Designing a minibinder against a bacterial plasmid stabilization system protein

How can a small helical binder grip a surface where greasy patches lie among acidic side chains? That is the problem posed by this site on a bacterial plasmid stabilization system protein, which spans helices and neighbouring strands. All structures and effects described here come from computation, and none from experiment.

The target: MDYKIIWSPEALEDIDAIGEYIARDSAFYAESTVNKIYETPQSLIHFPKSGRVVPEIGDAAIRELYVFQYRLIYEIKGKEIYILTVIHGKRLLDKDQI

The starting binder, 82 residues long: MLVSIKVLFFKRRVSQIVAAAEYYKKNGKWIDLEKYIKKGKKLLKEVDEDKDLSEEERKEQKKKVEEAIEELEKLLKEKEKQ

Modelled complex:
Amino acid sequence: MDYKIIWSPEALEDIDAIGEYIARDSAFYAESTVNKIYETPQSLIHFPKSGRVVPEIGDAAIRELYVFQYRLIYEIKGKEIYILTVIHGKRLLDKDQI
Amino acid sequence: MLVSIKVLFFKRRVSQIVAAAEYYKKNGKWIDLEKYIKKGKKLLKEVDEDKDLSEEERKEQKKKVEEAIEELEKLLKEKEKQ
């Protein structure tokens, strides 16, 4: 029973911004970091609840995976997994953003 | 590796526009449609001026952006009628 990953445009913007920031210093690390962030949610197709519930939200459907120093925030809705945003690990998720 | 990074960033910006249309249709009202229409139109100008994309990639990316903008504008009109 497989879930489907659906990227929000906001999460894709976040990845783009992360890559642009890193690329100022290293194109190689920008590429590897962006690719890792983009590929990490594939595991959720088989293990949708493997991410931790986002503690500042407390909703069992809104979860996170850590990728390097970033938090990849996702929501489980039925058989679909929405990637909502990617934020730095030191940042708190803004409830109004979701 | 420099060329591949610029092409990857460009393709991801195109994907943002495509994702906005698909995301709105699946989720409804949590997308700023006007924002993504504006970003898409800016990207259309950039795709014509870009020298790092191959001719085949330029045609593919331009088509994706044009189709996404058209869909976003249709969705915006539908939203405004409600």
């Amino acid at each position: 029973m497989d879930y489907k990953i659906i990227w929000s445009p906001e999460a894709l913007e976040d990845i783009d911004a992360i890559g642009e920031y890193i690329a100022r210093d290293s194109a190689f690390y920008a590429e590897s970091t962006v690719n890792k962030i983009y590929e990490t949610p594939q595991s959720l197709i088989h293990f949708p609840k493997s991410g931790r519930v986002v503690p500042e939200i407390g909703d069992a459907a809104i979860r996170e995976l850590y990728v390097f120093q970033y938090r990849l925030i996702y929501e489980i809705k039925g058989k679909e997994i929405y990637i909502l945003t990617v934020i730095h690990g030191k940042r708190l998720l803004d409830k109004d953003q979701i | 590796m420099l060329v591949s990074i610029k092409v990857l960033f460009f393709k991801r910006r195109v994907s943002q526009i495509v994702a906005a249309a698909e995301y709105y249709k699946k989720n409804g009202k949590w997308i700023d449609l006007e924002k993504y229409i504006k970003k898409g139109k800016k990207l259309l100008k950039e795709v014509d001026e870009d020298k790092d994309l191959s001719e085949e990639e330029r045609k593919e990316q331009k088509k994706k952006v044009e189709e996404a903008i058209e869909e976003l504008e249709k969705l915006l009109k539908e939203k405004e009628k409600q």

The binder meets the target mainly through its first helix, with help from a loop and the second helix. Each step edits the running best and is compared with it.

Q: Give me a call on Ala19Thr: keep, cut, or indifferent?

A: Cut; predicted binding worsens. The binder's Ala19 rests against the target's Pro9, and with threonine no reliable complex emerges. A branched, polar side chain may fit poorly where a methyl group sufficed.

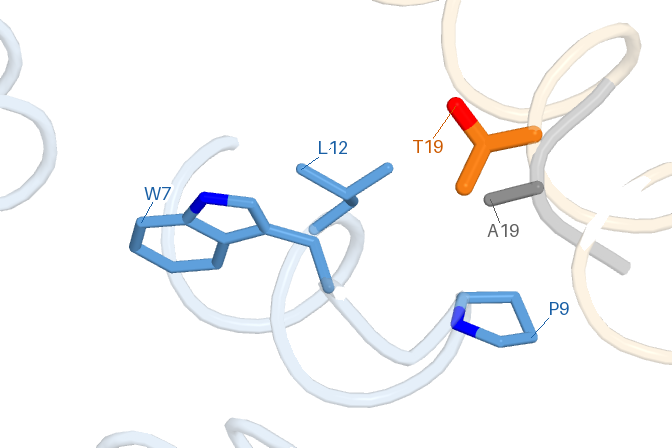
Ala19Thr near the target's Trp7, Pro9 and Leu12, with the old side chain gray, the new one orange and target residues blue. The close-ups each come from a single predicted structure, whose polar contacts are dashed; the text goes by what most predictions agree on, which may be fewer bonds.

Q: Does Ala20Val leave predicted binding intact?

A: No, it impairs it, so alanine stays. The binder's Ala20 also touches the target's Pro9, and the valine variant cannot be placed with confidence. Valine is nonpolar too, so its extra bulk or weaker taste for helices is the likelier trouble.

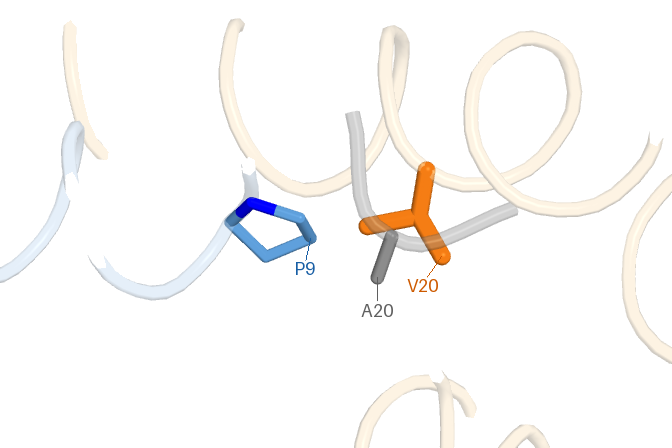
Ala20Val beside the target's Pro9.

Q: True or false: the Lys26Ala variant is predicted to bind less tightly than the running best.

A: False; it is predicted to bind more tightly and becomes the running best. The binder's Lys26 touches the target's Ile6 and forms a salt bridge with Glu80, but also lies near the target's positive Lys4. Alanine gives these up and settles against the target's Tyr82. Relief from repulsion or crowding may outweigh the lost bridge.

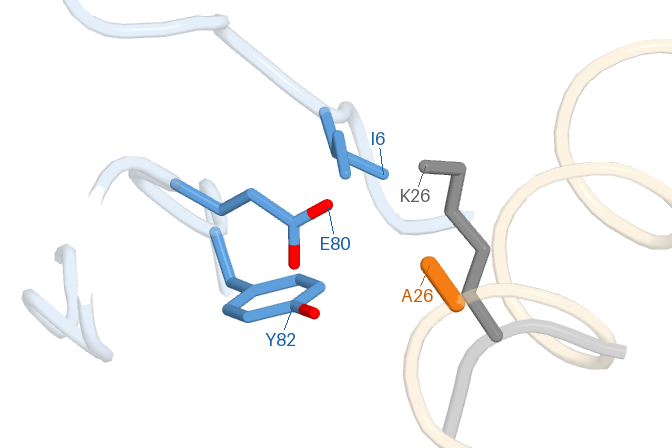
Lys26Ala with the target's Ile6, Glu80 and Tyr82.

Q: Will the modelled complex be less tight after Gln16Ile?

A: No, tighter, and the edit is carried forward. The binder's Gln16 lies against the target's Leu12 and Glu13 and hydrogen-bonds to its Asp16. Isoleucine drops that bond, keeps the other contacts and reaches the target's Pro9. Covering this largely nonpolar patch appears to be worth more than the hydrogen bond.

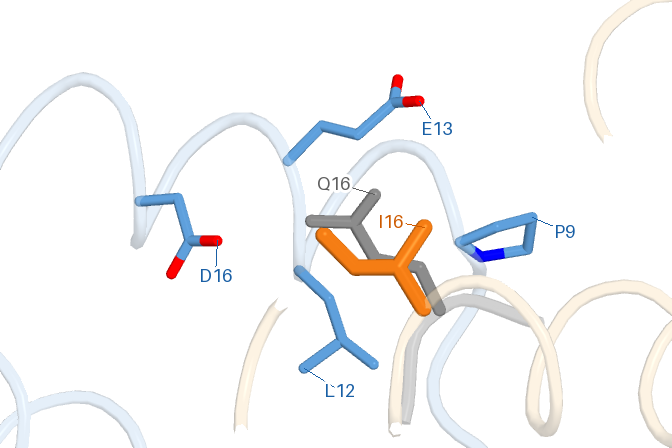
Gln16Ile among the target's Pro9, Leu12, Glu13 and Asp16.

Q: Is the binder expected to bind better with Ile16His?

A: No, far worse, and isoleucine stays. Its contacts with the target's Pro9, Leu12 and Glu13 give way to an uncertain binding arrangement. A flat, polar ring is probably a poor substitute for hydrocarbon on this patch.

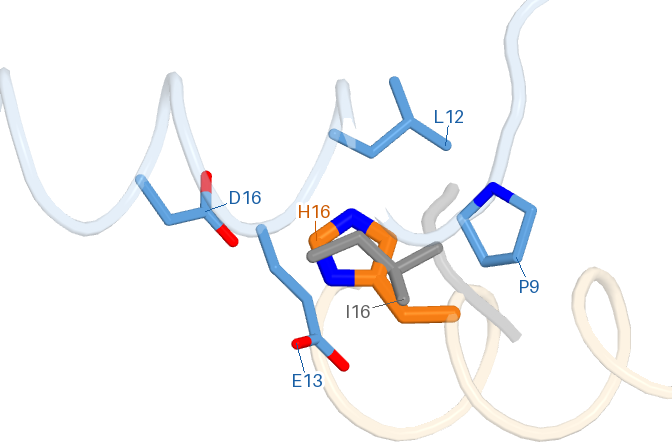
Ile16His among the target's Pro9, Leu12, Glu13 and Asp16.

Q: What is your call on Arg12Lys: keep, cut, or indifferent?

A: Cut; predicted binding worsens greatly. The binder's Arg12 leans on the target's Val34, whereas the lysine variant yields no dependable complex. Both are positive, so arginine's reach or broad, flat tip may matter, though that contact alone hardly explains so large a loss.

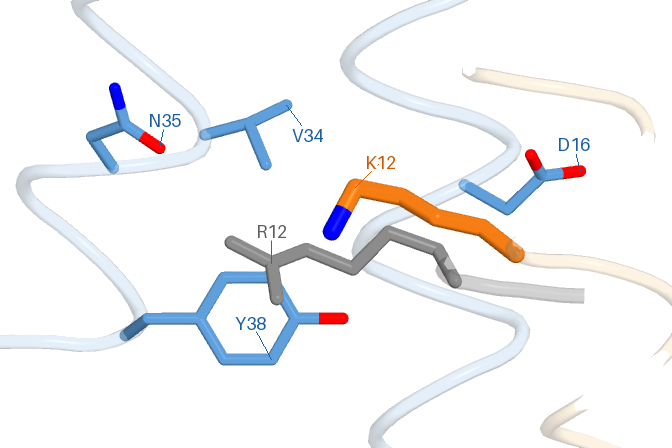
Arg12Lys near the target's Asp16, Val34, Asn35 and Tyr38.

Q: Does Ala26Glu leave predicted binding intact?

A: No, it weakens it, and the edit is dropped. The binder's Ala26 grazes the target's Ile6 and Tyr82, while glutamate finds no lasting partner. The binder's Arg13 gains contact with the target's Asp16, but its Asn27 loses a hydrogen bond to the target's Lys77. With both lysine and glutamate trailing alanine, this spot seems ill suited to long, charged side chains.

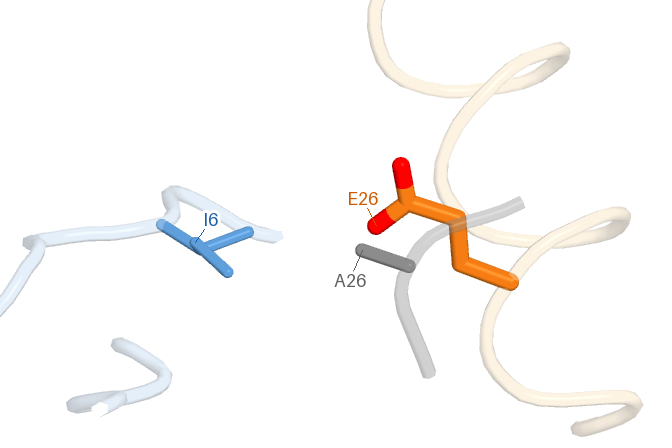
Ala26Glu beside the target's Ile6.

Q: True or false: the Ile17Val variant is expected to bind less tightly than the running best.

A: False; predicted binding is roughly equal, and isoleucine is retained. Neither side chain at binder position 17 has a persistent contact with the target, which probably explains the tolerance. The binder's Arg13 picks up the target's Asp16, without evident benefit.

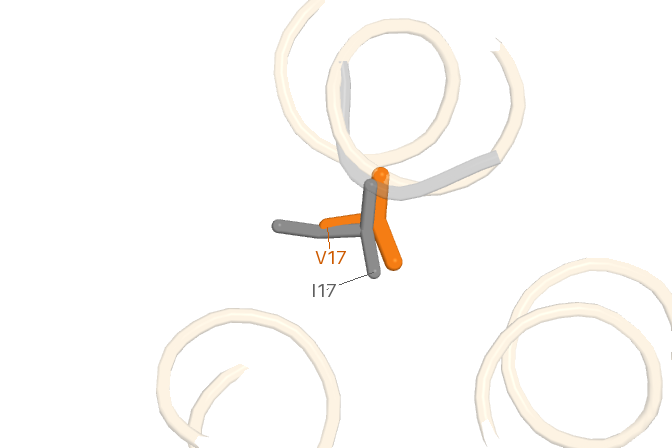
Ile17Val, with no target residue close enough to be drawn.

Q: Will the target be held less tightly after Ile16His/Lys39His?

A: Yes, far less tightly in the prediction, and neither edit is kept. The binder's Ile16 covers the target's Pro9 and Leu12, and Lys39, on the second helix, forms a salt bridge with the target's Glu13. With the histidines, the binder has no trustworthy placement. Ile16His is already very damaging alone, so this step says little about position 39.

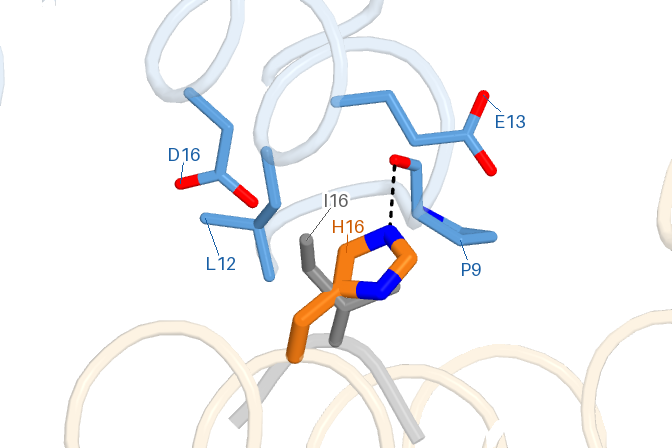
Ile16His with the target's Pro9, Leu12, Glu13 and Asp16.

Q: Does the binder bind better with Ser15Leu/Asn27Arg?

A: Yes, far better by prediction, and both edits join the running best. The binder's Ser15 only brushes the target's Leu12, whereas leucine lies against Leu12 and Tyr38. Binder position 27 trades a hydrogen bond to the target's Lys77 for a salt bridge with Glu75, still touching Tyr82. The binder's Arg13 also meets the target's Asp16. Nonpolar burial and charge pairing could each help, and this step cannot separate them.

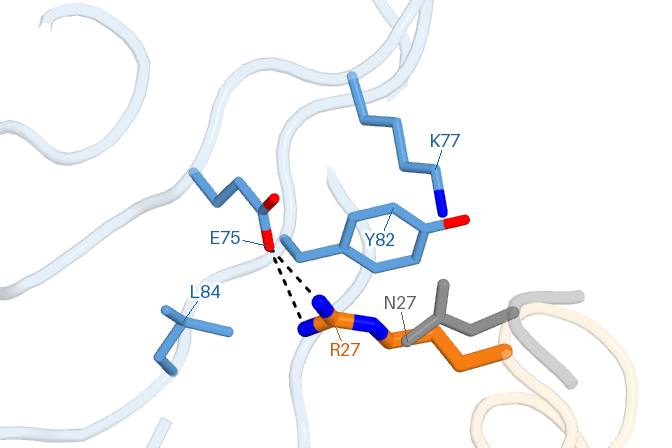
Asn27Arg near the target's Glu75, Lys77, Tyr82 and Leu84.

Q: Give me a call on Arg13Val/Ala19Glu: keep, cut, or indifferent?

A: Cut; computed binding is much worse. The binder's Arg13 forms salt bridges with the target's Asp16 and Glu20, which valine cannot replace. The binder's Ala19 skims the target's Trp7, Pro9 and Leu12, and glutamate puts a charge against Leu12. Contacts shift along the helix too, with the binder's Phe9 leaving the target's Gly19 and Ala23. Either edit, or both, could be responsible.

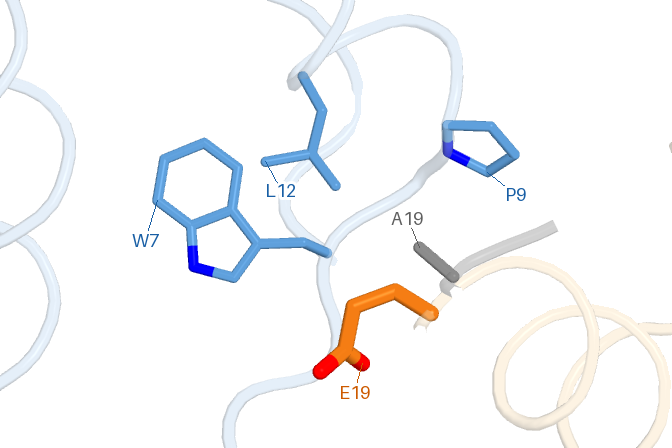
Ala19Glu near the target's Trp7, Pro9 and Leu12.

Q: Does Ala26Trp/Tyr36Thr leave predicted binding intact?

A: No, it impairs it severely, and both edits are discarded. The binder's Ala26 sits lightly by the target's Ile6 and Tyr82, while its Tyr36 covers the target's Pro9 and hydrogen-bonds to Glu13. The variant gives no convincing complex. Tryptophan may crowd the strands and threonine may be too short for tyrosine's job, but their effects cannot be told apart.

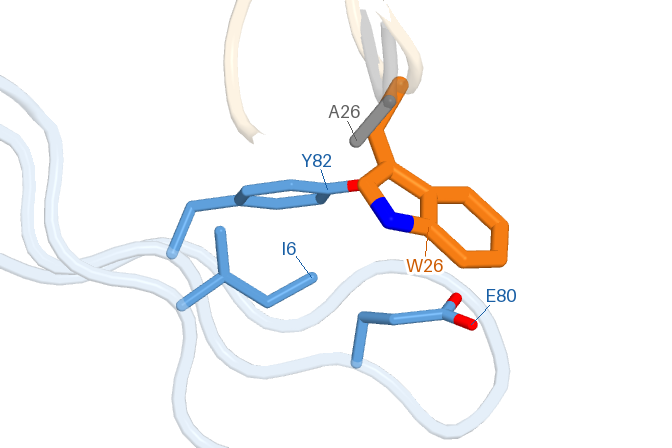
Ala26Trp with the target's Ile6, Glu80 and Tyr82.

Q: True or false: the Leu8Phe variant is predicted to bind less tightly than the running best.

A: False; it is predicted to bind more tightly and is carried forward. The binder's Leu8 reaches only the target's Glu31, while phenylalanine spreads over Glu31, Val34 and Asn35. The broader ring seems to repay the contacts lost elsewhere, as the binder's Ile5, Phe9 and Arg13 ease away from the target's Glu31, Ala23 and Asp16, respectively.

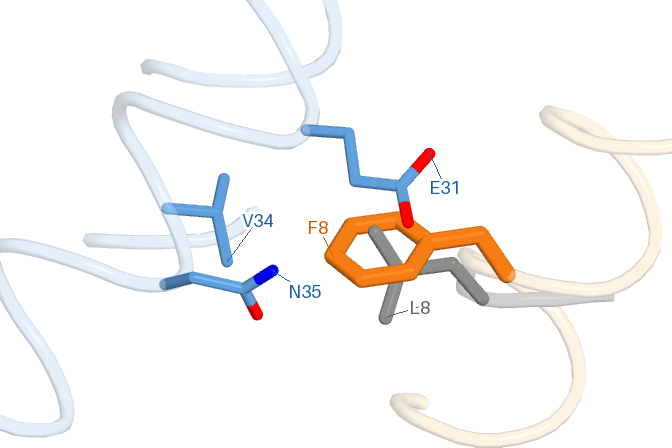
Leu8Phe against the target's Glu31, Val34 and Asn35.

Q: Will the modelled complex be less tight after Arg27Asn?

A: No, about equally tight, and arginine stays. Restoring the binder's asparagine exchanges the salt bridge with the target's Glu75 for the earlier hydrogen bond to Lys77, with the Tyr82 contact preserved. This suggests that Ser15Leu supplies most of the gain from Ser15Leu/Asn27Arg.

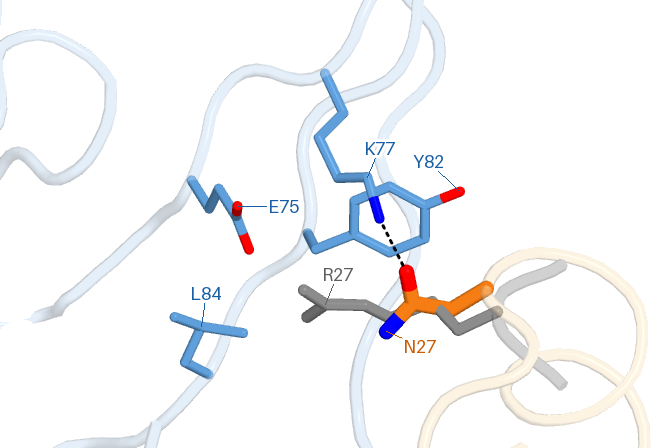
Arg27Asn near the target's Glu75, Lys77, Tyr82 and Leu84.

Q: Is the binder expected to bind better with Ser4Arg/Trp30Gly?

A: Yes, better, and both edits enter the running best. The binder's Ser4 has no steady partner, whereas arginine forms a salt bridge with the target's Glu31. In the binder's loop, Trp30 just brushes the target's Ile98, and glycine loses that touch. The new bridge is a plausible cause, but glycine may also ease the loop, and neither edit is tested alone.

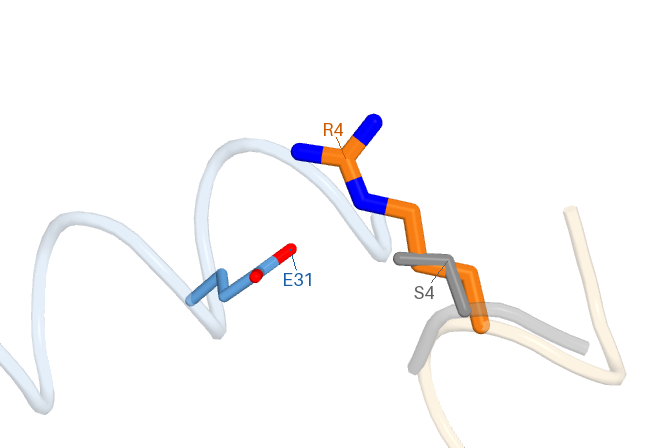
Ser4Arg beside the target's Glu31.

Q: Your call on Ile5Leu: keep, cut, or indifferent?

A: Indifferent; predicted binding is flat, so isoleucine remains. Both side chains at binder position 5 rest on the target's Ala27. They share size and nonpolar character, and this contact seems insensitive to their branching.

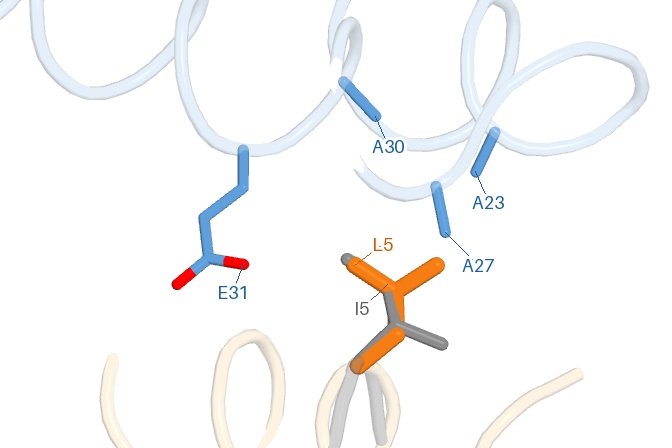
Ile5Leu near the target's Ala23, Ala27, Ala30 and Glu31.

Q: Does Arg27Gly leave predicted binding intact?

A: Yes, essentially untouched, and the running best keeps arginine. Glycine forfeits the salt bridge with the target's Glu75 and merely skims Lys77 and Tyr82, while the binder's Tyr23 loses contact with the target's Trp7. Since arginine, asparagine and glycine fare alike, the side chain at binder position 27 appears to add little.

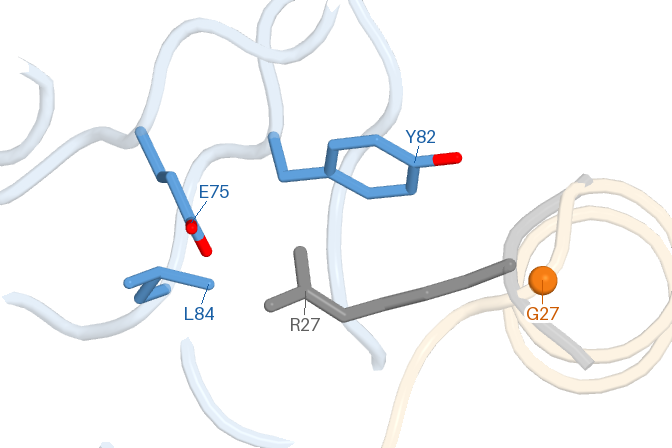
Arg27Gly near the target's Glu75, Tyr82 and Leu84.

The best design overall carries Ser4Arg/Leu8Phe/Ser15Leu/Gln16Ile/Lys26Ala/Asn27Arg/Trp30Gly. Its interface is modelled with confidence, and it is predicted to bind far better than the starting binder.

Its sequence: MLVRIKVFFFKRRVLIIVAAAEYYKARGKGIDLEKYIKKGKKLLKEVDEDKDLSEEERKEQKKKVEEAIEELEKLLKEKEKQ

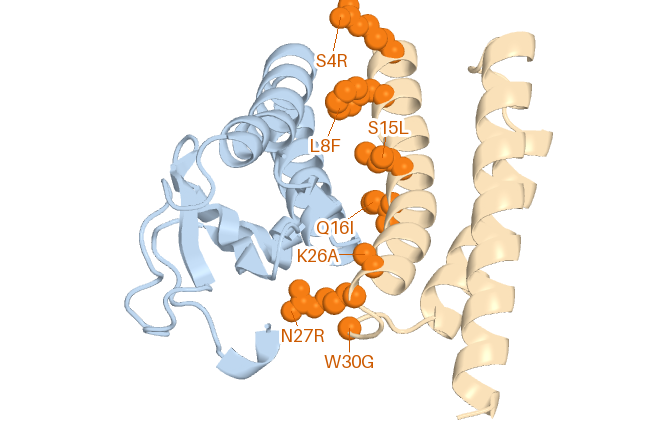
The whole final complex, with the target pale blue, the binder pale orange and side chains that differ from the start as orange spheres.

What does this target want from a binder? The predictions favor nonpolar side chains along the binder's first helix: isoleucine at 16 over the target's Pro9 and Leu12, phenylalanine at 8 over Val34, and probably leucine at 15 against Leu12 and Tyr38. They favor small alanines at binder positions 19 and 20, near the target's Pro9, and at 26, beside its Ile6 and Tyr82.

Among charged residues, they favor arginine at binder position 12, which in the final model touches the target's Val34 and forms a salt bridge with its Asp16. The binder's Arg4 pairs with the target's Glu31, its Tyr36 and Lys39 engage the target's Glu13, and its Phe9 and Tyr23 add aromatic cover, though none of these is tested alone. Binder positions 5, 17 and 27 tolerate the alternatives tried.

The predictions argue against branched replacements for the binder's Ala19 and Ala20, histidine at 16, lysine at 12 and long, charged side chains at 26. They also caution against prizing every salt bridge on this acidic surface, where well-fitted nonpolar contact is the more dependable gain.